# Reading an antibody interface on glucose-inhibited division protein B

The target is glucose-inhibited division protein B from Gammaproteobacteria.

Target sequence (possibly one domain of the protein): MKPLLAAALCTLLLTACGTNSGVVTLETLVDMQNEYHGERVATRGVVRTFEKPRHYWIEDDKLNRVALQPEDQLPALVGRTVRVVGTFSYTPSTGRIITIEQMELEL

Starting antibody Fv, heavy domain VH and light domain VL, each numbered sequentially: VH: EVQLVQSGAEVKKPGESLKISCKGSGYGATPQHIGWVRQMPGKGLEWMGIINMQDGVTRYSPSFQGQVTISADKSISTAYLQWSSLKASDTAMYYCARDDVFLDNYDFWGQGTLVTVSS VL: DIQMTQSPSSLSASVGDRVTITCRASQSVTSILNWYQQKPGKAPKLLIYAASYLQSGVPSRFSGSGSGTDFTLTISSLQPEDFATYYCQQRRYVPWTFGQGTKVEVK

The two are predicted to dock like this:
Amino acid sequence: MKPLLAAALCTLLLTACGTNSGVVTLETLVDMQNEYHGERVATRGVVRTFEKPRHYWIEDDKLNRVALQPEDQLPALVGRTVRVVGTFSYTPSTGRIITIEQMELEL
Amino acid sequence: EVQLVQSGAEVKKPGESLKISCKGSGYGATPQHIGWVRQMPGKGLEWMGIINMQDGVTRYSPSFQGQVTISADKSISTAYLQWSSLKASDTAMYYCARDDVFLDNYDFWGQGTLVTVSS
Amino acid sequence: DIQMTQSPSSLSASVGDRVTITCRASQSVTSILNWYQQKPGKAPKLLIYAASYLQSGVPSRFSGSGSGTDFTLTISSLQPEDFATYYCQQRRYVPWTFGQGTKVEVK
Repeated sequence: MKPLLAAALCTLLLTACGTNSGVVTLETLVDMQNEYHGERVATRGVVRTFEKPRHYWIEDDKLNRVALQPEDQLPALVGRTVRVVGTFSYTPSTGRIITIEQMELEL
Repeated sequence: EVQLVQSGAEVKKPGESLKISCKGSGYGATPQHIGWVRQMPGKGLEWMGIINMQDGVTRYSPSFQGQVTISADKSISTAYLQWSSLKASDTAMYYCARDDVFLDNYDFWGQGTLVTVSS
Repeated sequence: DIQMTQSPSSLSASVGDRVTITCRASQSVTSILNWYQQKPGKAPKLLIYAASYLQSGVPSRFSGSGSGTDFTLTISSLQPEDFATYYCQQRRYVPWTFGQGTKVEVK
């Protein structure tokens, strides 16, 4: 009951850190950007945007940042915390990007 | 081309206030975040903090938290660094730099503003 | 805060020399490390980001290597315009600290 639920949560979190499933923090994605390259991830952060050129990213309170694509749903979400699922990629020339499959507002 | 143009050199006395500016111009020059970097005479570079030009949210190095104020006016693409009461130890060159959010670097720098604080 | 220690603090070199500068972080910054060049009276200029990626317009004689805590900037054949001070900066964790600098002087 209580101990089993705690163990399951720990296992899930560890699995998310070491595999292509589960929820990971932006901090972990930045720490392990080469390992997560090409992997499907779930993460969360505050949607930010800028102009010229227009682009969008999510960030946490420690300024870990991942760009989001495609951008069509993002204007309405600027300043909001979202949960996003998608394929993570990293190269030194493009930075960190999630190609969005699913996204939902988080309260 | 991106340009960050800083306000001119300042000569001040201890206890005076000061606000220096960093204005972005040119294609791609609307800065996303502007960082501020101090260089004391003959010393290295010190990261002071950063501001998001869109929403005004700031982060400070612990060494500078409460010592300076970083602010922005996005309508004129300008970031500011200000002191309410200058000290002689504030004598330094102050640079602004454009933060590349995706590549984690400072790719364009202002020319610097020399601040001299002497009695 | 992550301390960045550069070595040497200064060096004397001649045109044509191979110059190597090291930068050590007090804890891992992954590969999120930049190199800047600063000439007297001038603003810093970005040379290398992501530890080894050359900024556009920077000559190919500059190269960077390393990850984790130990990083190297190399100038394969020093040119007259390369006499300057070089700084590393980590961007993994706020505050985004600089090394103390390495001055490369004419022999």

Every structure and every verdict on binding below is computed, and none has been measured.

## VH loops CDR-H2 and CDR-H3

Round 1 takes the starting design as the reference and makes one mutation, VH Q54K. Gln54 sits in CDR-H2, where it rests against target Phe50. What happens when this neutral side chain becomes a longer, positively charged one?

Result: the mutation is predicted to impair binding, and the reference stays. Lys54 leaves Phe50 and lies against target Thr49 instead. Giving up contact with a large aromatic ring for a small polar residue is a likely reason.

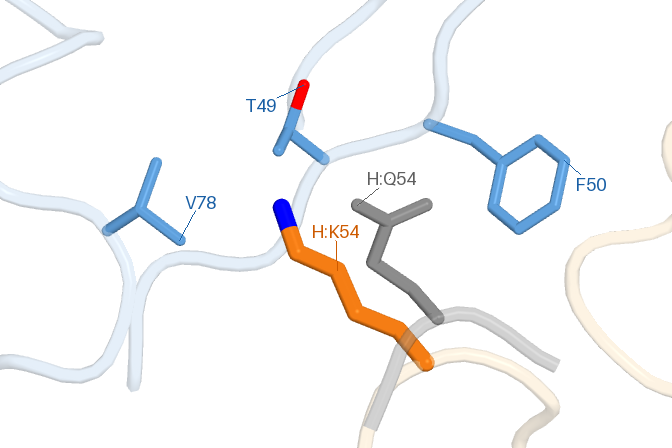
VH Q54K near target Thr49 and Phe50, with the old side chain in gray, the new one in orange and the target's residues in blue. Throughout, dashed lines are the polar contacts of just the one model drawn; the text counts only contacts that most of the models share.

Round 2 turns to CDR-H3 with VH L103S. Leu103 is a greasy side chain lying against target Thr94. Does a small, polar serine serve as well here?

Result: the model sees no real difference, so the reference is kept. Ser103 makes only faint contact with target Pro92 and Ser93. The leucine's contact with Thr94 seems to contribute little, perhaps because threonine offers only a small surface to a greasy partner.

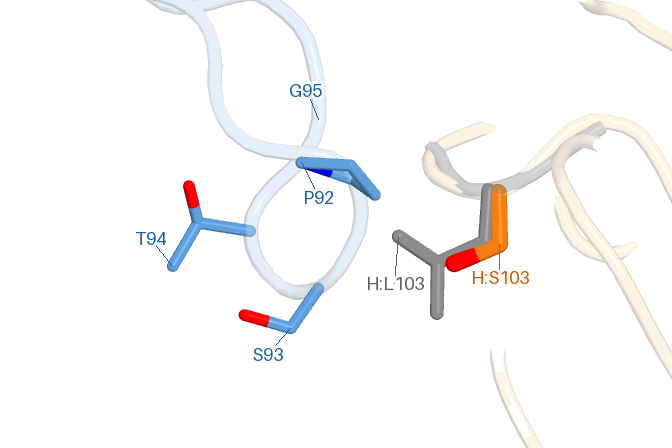
VH L103S, with target Pro92, Ser93, Thr94 and Gly95.

## CDR-L3, CDR-H2 and the edge of CDR-H1

Round 3 makes the mutation VL R92S. Arg92, in CDR-L3, is busy: its side chain hydrogen-bonds to the backbone of target Glu27 and to Asn64, forms a salt bridge with Asp31 and lies against Val30. Can serine, short and uncharged, stand in for it?

Result: by the model, the variant is far less likely to bind, and the reference does not change. Ser92 has no reliably predicted position against the target. It lacks the charge to pair with Asp31 and is much shorter, which probably accounts for the loss.

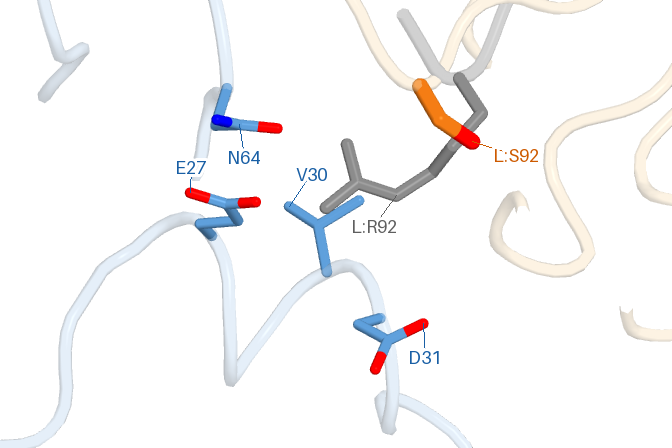
VL R92S, with target Glu27, Val30, Asp31 and Asn64.

Round 4 returns to CDR-H2 with VH D55N. Asp55 forms a salt bridge with target Arg48. Asparagine has nearly the same shape but no charge. Is shape enough?

Result: binding is predicted to be impaired by a wide margin, and the reference holds. Asn55 cannot be placed with confidence, so the contacts do not settle the cause. Loss of the negative charge facing Arg48 is one possible reason, to be held loosely.

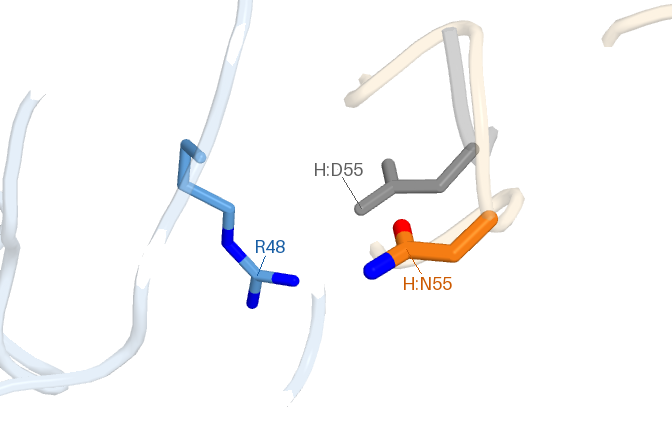
VH D55N beside target Arg48.

Round 5 tries VH T30S in CDR-H1. Thr30 grazes target Glu51, and the mutation removes one methyl group. Does so small a trim register?

Result: no meaningful change is predicted, and the reference remains. Ser30 still only grazes Glu51, and now Lys52 too. Both residues are small and polar, so little chemistry has changed.

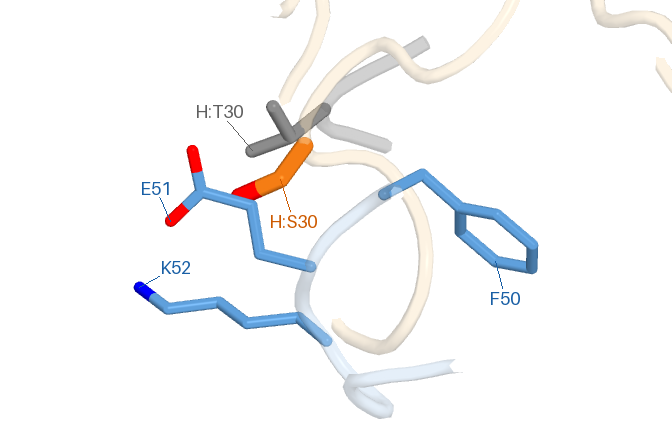
VH T30S, with target Phe50, Glu51 and Lys52.

## VL loops CDR-L3 and CDR-L2

Round 6 applies VL V94L in CDR-L3. Val94 rests against target Leu63. Leucine is equally greasy but a little larger. Is the extra bulk useful, neutral or a burden?

Result: this mutation is predicted to improve binding, and the design carrying it becomes the reference. Leu94 keeps its contact with Leu63 and adds one with target Lys62. The larger nonpolar surface probably helps.

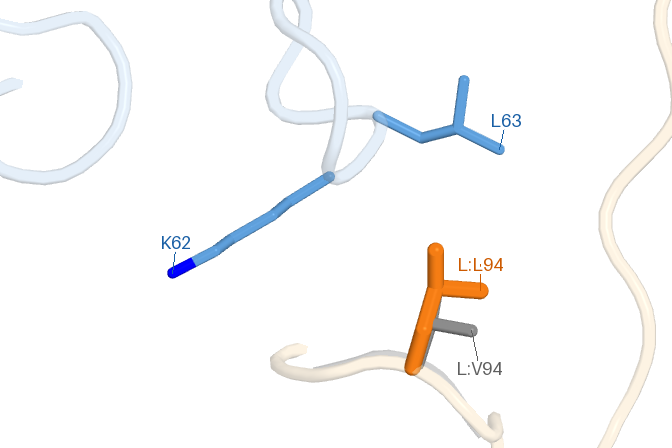
VL V94L against target Lys62 and Leu63.

Round 7 tests VL Y53F in CDR-L2. Tyr53 lies against target Pro92. Phenylalanine keeps the aromatic ring and drops the hydroxyl. Which part of the tyrosine matters?

Result: the two versions come out level in the model, and the reference is unchanged. Phe53 makes the same contact with Pro92, which suggests that the ring does the work and the hydroxyl adds little.

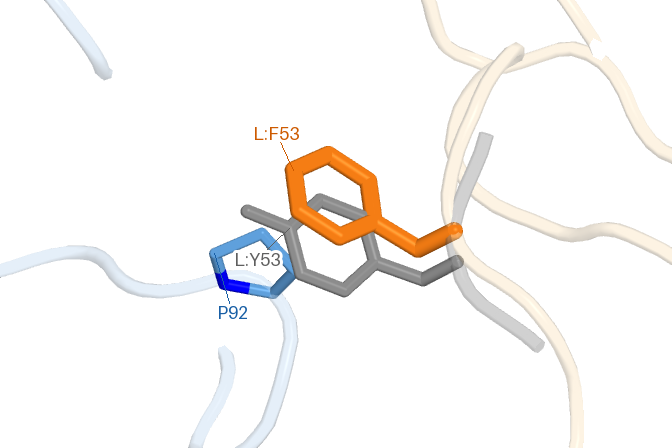
VL Y53F beside target Pro92.

## Charged positions in CDR-H3 and CDR-L3

Round 8 makes the mutation VH D99L. Asp99, in CDR-H3, forms a salt bridge with target Arg65. Leucine is similar in size but nonpolar. Can it hold on to the arginine in another way?

Result: the variant is much less likely to bind, by the model, so the reference stands. Leu99 still lies against Arg65, but the salt bridge is gone. Contacts also shift nearby: VH Gln32 loses its hold on target His55, while VH Ile50 gains contact with target Leu63. The likeliest reason for the drop is the missing negative charge opposite Arg65.

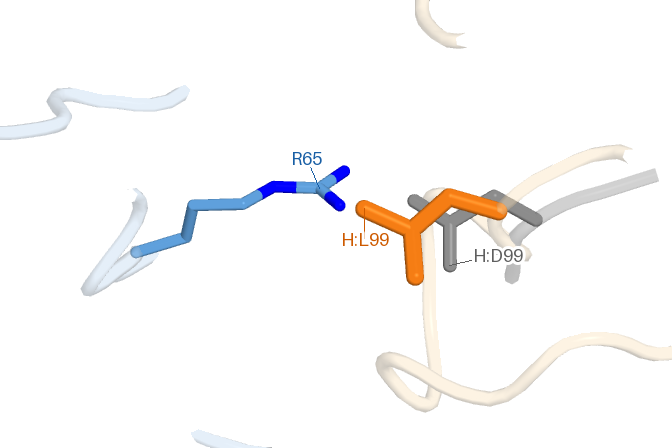
VH D99L beside target Arg65.

Round 9 goes back to the arginine of CDR-L3 with VL R92P. In the reference, Arg92 still reaches target Glu27, Val30, Asp31 and Asn64. Proline is compact, rigid and uncharged. What survives of that network?

Result: a large loss of binding is predicted, and the reference is retained. Pro92 has only slight contact with Val30 and Asn64. As with serine, neither the charge nor the hydrogen-bonding side chain remains, the probable cause.

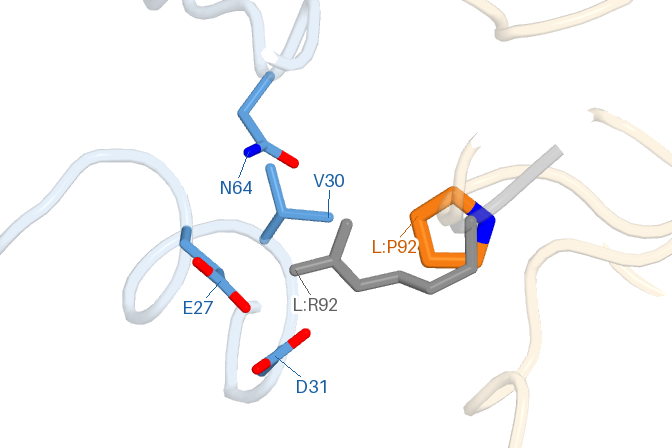
VL R92P, with target Glu27, Val30, Asp31 and Asn64.

## Mutations across both chains

Round 10 combines three mutations: VH R59Q, VH D100E and VL L94Y. The side chain of Arg59, in CDR-H2, hydrogen-bonds to the backbone of target Asp61 and lies along Leu63. Asp100, in CDR-H3, makes slight contact with Arg65. Leu94 touches Lys62 and Leu63. How does the set fare together?

Result: the combination is predicted to impair binding severely, and the reference is not replaced. None of the three new side chains has a dependable position, so the contacts cannot show which mutation does the damage.

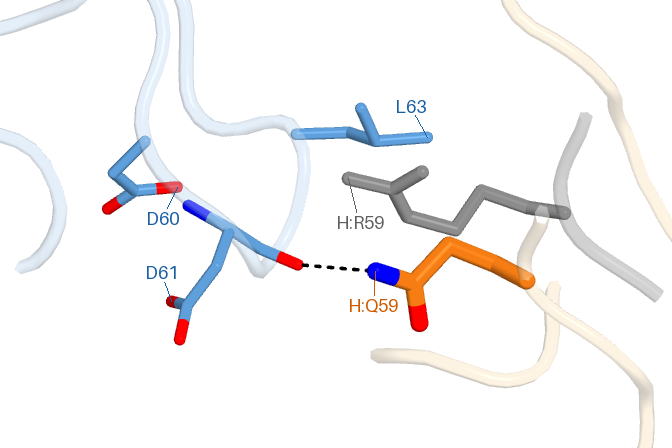
VH R59Q, with target Asp60, Asp61 and Leu63.

Round 11 makes a single mutation, VH H33Y, in CDR-H1. His33 rests against target Trp57. Tyrosine is larger, with an aromatic ring and a hydroxyl. What would it find here?

Result: the variant is more likely to bind, by the model, and it becomes the reference. Tyr33 hydrogen-bonds to target Glu59 and lies against Glu59, Leu63 and Arg65. Some neighbors let go: VH Gln32 loses His55, and VH Met53 loses Phe50. The gain probably comes from tyrosine's greater reach, joined to its ability to hydrogen-bond.

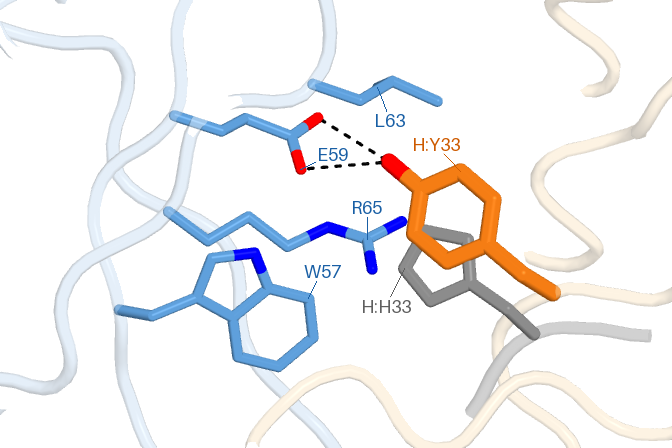
VH H33Y, with target Trp57, Glu59, Leu63 and Arg65.

Round 12 brings three mutations: VH Q32G, VH N52Y and VL S31N. Gln32, in CDR-H1, lies against target Phe50 and Trp57. Asn52, in CDR-H2, has slight contact with Arg48 and Glu59. Ser31, in CDR-L1, has no lasting contact. Does the trio give more than it takes?

Result: together they are predicted to improve binding, and this design becomes the reference. Gly32 keeps only a trace of contact with Phe50. Tyr52 lies against Arg48 and Trp57, and its side chain hydrogen-bonds to the backbone of Thr49. VL Asn31 hydrogen-bonds to target Gln33 and Tyr90, and VH Tyr33 now also meets Trp57. The new contacts plausibly outweigh those lost with Gln32, but the shares of the three mutations cannot be separated.

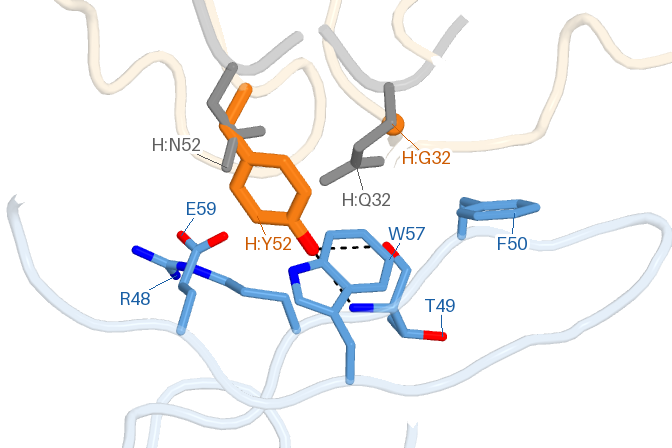
VH N52Y and VH Q32G, with target Arg48, Thr49, Phe50, Trp57 and Glu59.

## The VL framework and the CDR-H3 aromatic

Round 13 makes the mutation VL Y49L. Tyr49 is a framework residue that skims target Pro92 and Ser93. Is its ring needed?

Result: the prediction hardly moves, and the reference stays in place. Leu49 keeps a light touch on Pro92 alone. So little contact existed beforehand that there was probably little to lose.

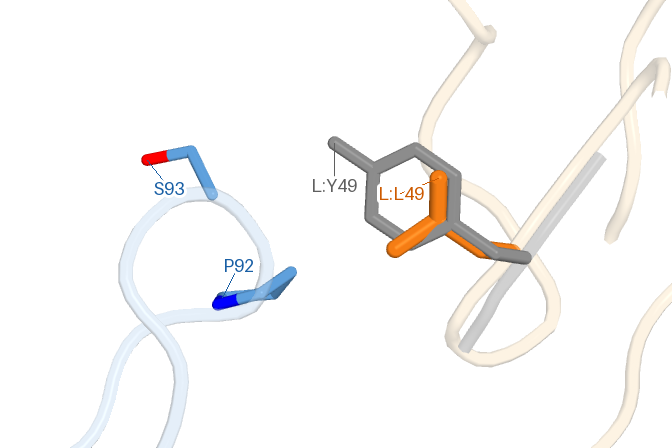
VL Y49L near target Pro92 and Ser93.

Round 14 joins VH A29S, VH D55S and VH F102L. Ala29, in CDR-H1, has no steady contact. Asp55 holds its salt bridge with Arg48. Phe102, in CDR-H3, lies among target Phe50, His55, Trp57 and Ala67. What becomes of binding when all three change?

Result: no clear change is predicted, and the reference is kept. The side chain of Ser29 hydrogen-bonds to the backbone of Lys52, Ser55 only brushes Arg48, and Leu102 keeps just His55. The contacts do not explain why so much can be lost without a penalty. They also complicate round 4, since here the charge at position 55 disappears at no predicted cost.

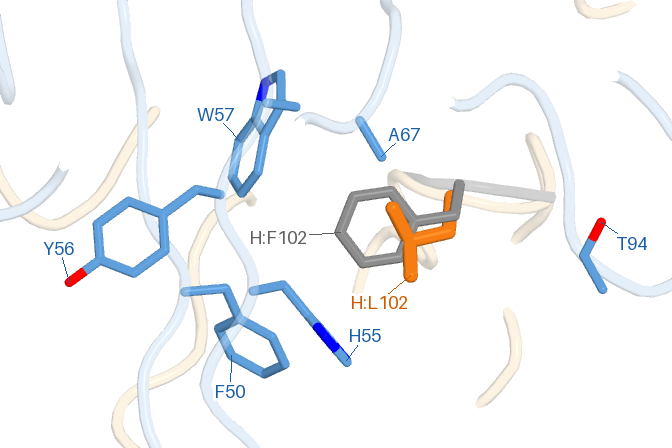
VH F102L, with target residues including Phe50, His55, Trp57 and Ala67.

Round 15 combines VH M53V, VH Q54K and VH F102L. In this reference, Met53 and Gln54 have no steady contact, while Phe102 has the same four partners as before. Does the outcome differ with these companions?

Result: again the model finds the variant about equal, and the reference remains. Val53 finds no steady contact, Lys54 slightly touches Thr49 and Glu51, and Leu102 again keeps only His55. Gln54 had already left Phe50, which may be why lysine costs nothing visible here, unlike in round 1.

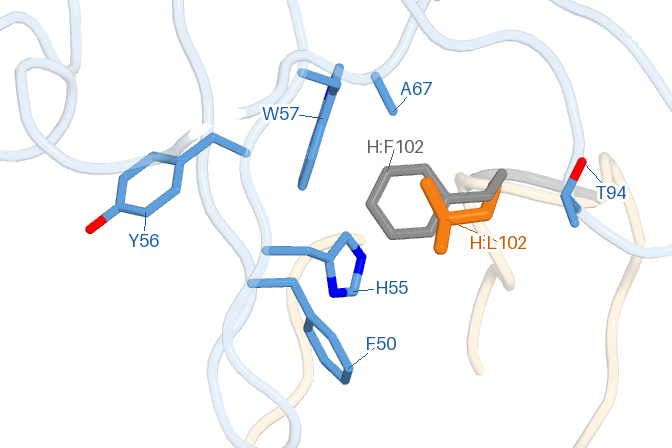
VH F102L in the round 15 combination, with target residues including Phe50, His55, Trp57 and Ala67.

## The final design

The best design is the one from round 12. It carries VH Q32G, H33Y and N52Y with VL S31N and V94L, and is predicted to bind far better than the starting design.

Final design: VH: EVQLVQSGAEVKKPGESLKISCKGSGYGATPGYIGWVRQMPGKGLEWMGIIYMQDGVTRYSPSFQGQVTISADKSISTAYLQWSSLKASDTAMYYCARDDVFLDNYDFWGQGTLVTVSS VL: DIQMTQSPSSLSASVGDRVTITCRASQSVTNILNWYQQKPGKAPKLLIYAASYLQSGVPSRFSGSGSGTDFTLTISSLQPEDFATYYCQQRRYLPWTFGQGTKVEVK

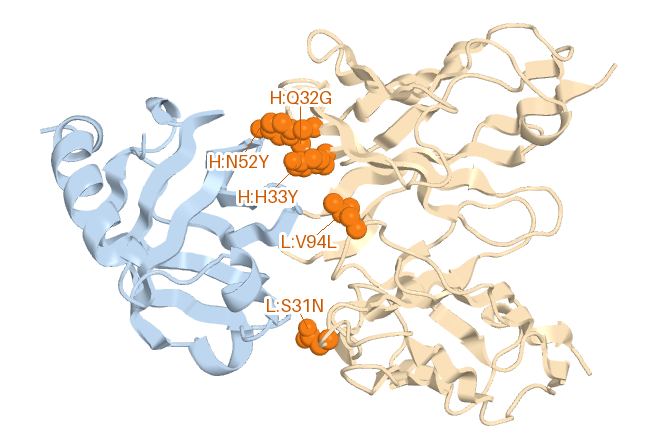
The whole final complex, with the target in pale blue, the binder in pale orange and the side chains that differ from the start as orange spheres.

## What this target wants from a binder

The predictions favor charge where the target offers its opposite. VL position 92 wants arginine, to meet target Asp31 and its neighbors; serine and proline both fail badly in the model. VH position 99 wants an acid facing Arg65, and leucine is a poor substitute. An acid at VH 55 pairs with Arg48, but the evidence is mixed: asparagine alone is costly, while serine within a combination is not.

They also favor larger side chains at a few places. Tyrosine at VH 33 suits the patch around Trp57, Glu59 and Leu63, and leucine at VL 94 suits Lys62 and Leu63. Tyrosine at VH 52 and asparagine at VL 31 look promising, though they were only tested together, alongside glycine at VH 32.

Other positions appear forgiving. VL 53 accepts tyrosine or phenylalanine, and VH 30, VH 103 and VL 49 tolerate the one change tried at each. Leucine at VH 102 passes twice, but only in company.

What to avoid is removing the arginine at VL 92 or the acid at VH 99. Caution also fits the round 10 trio, whose culprit is unknown, and lysine at VH 54 when glutamine there is touching Phe50.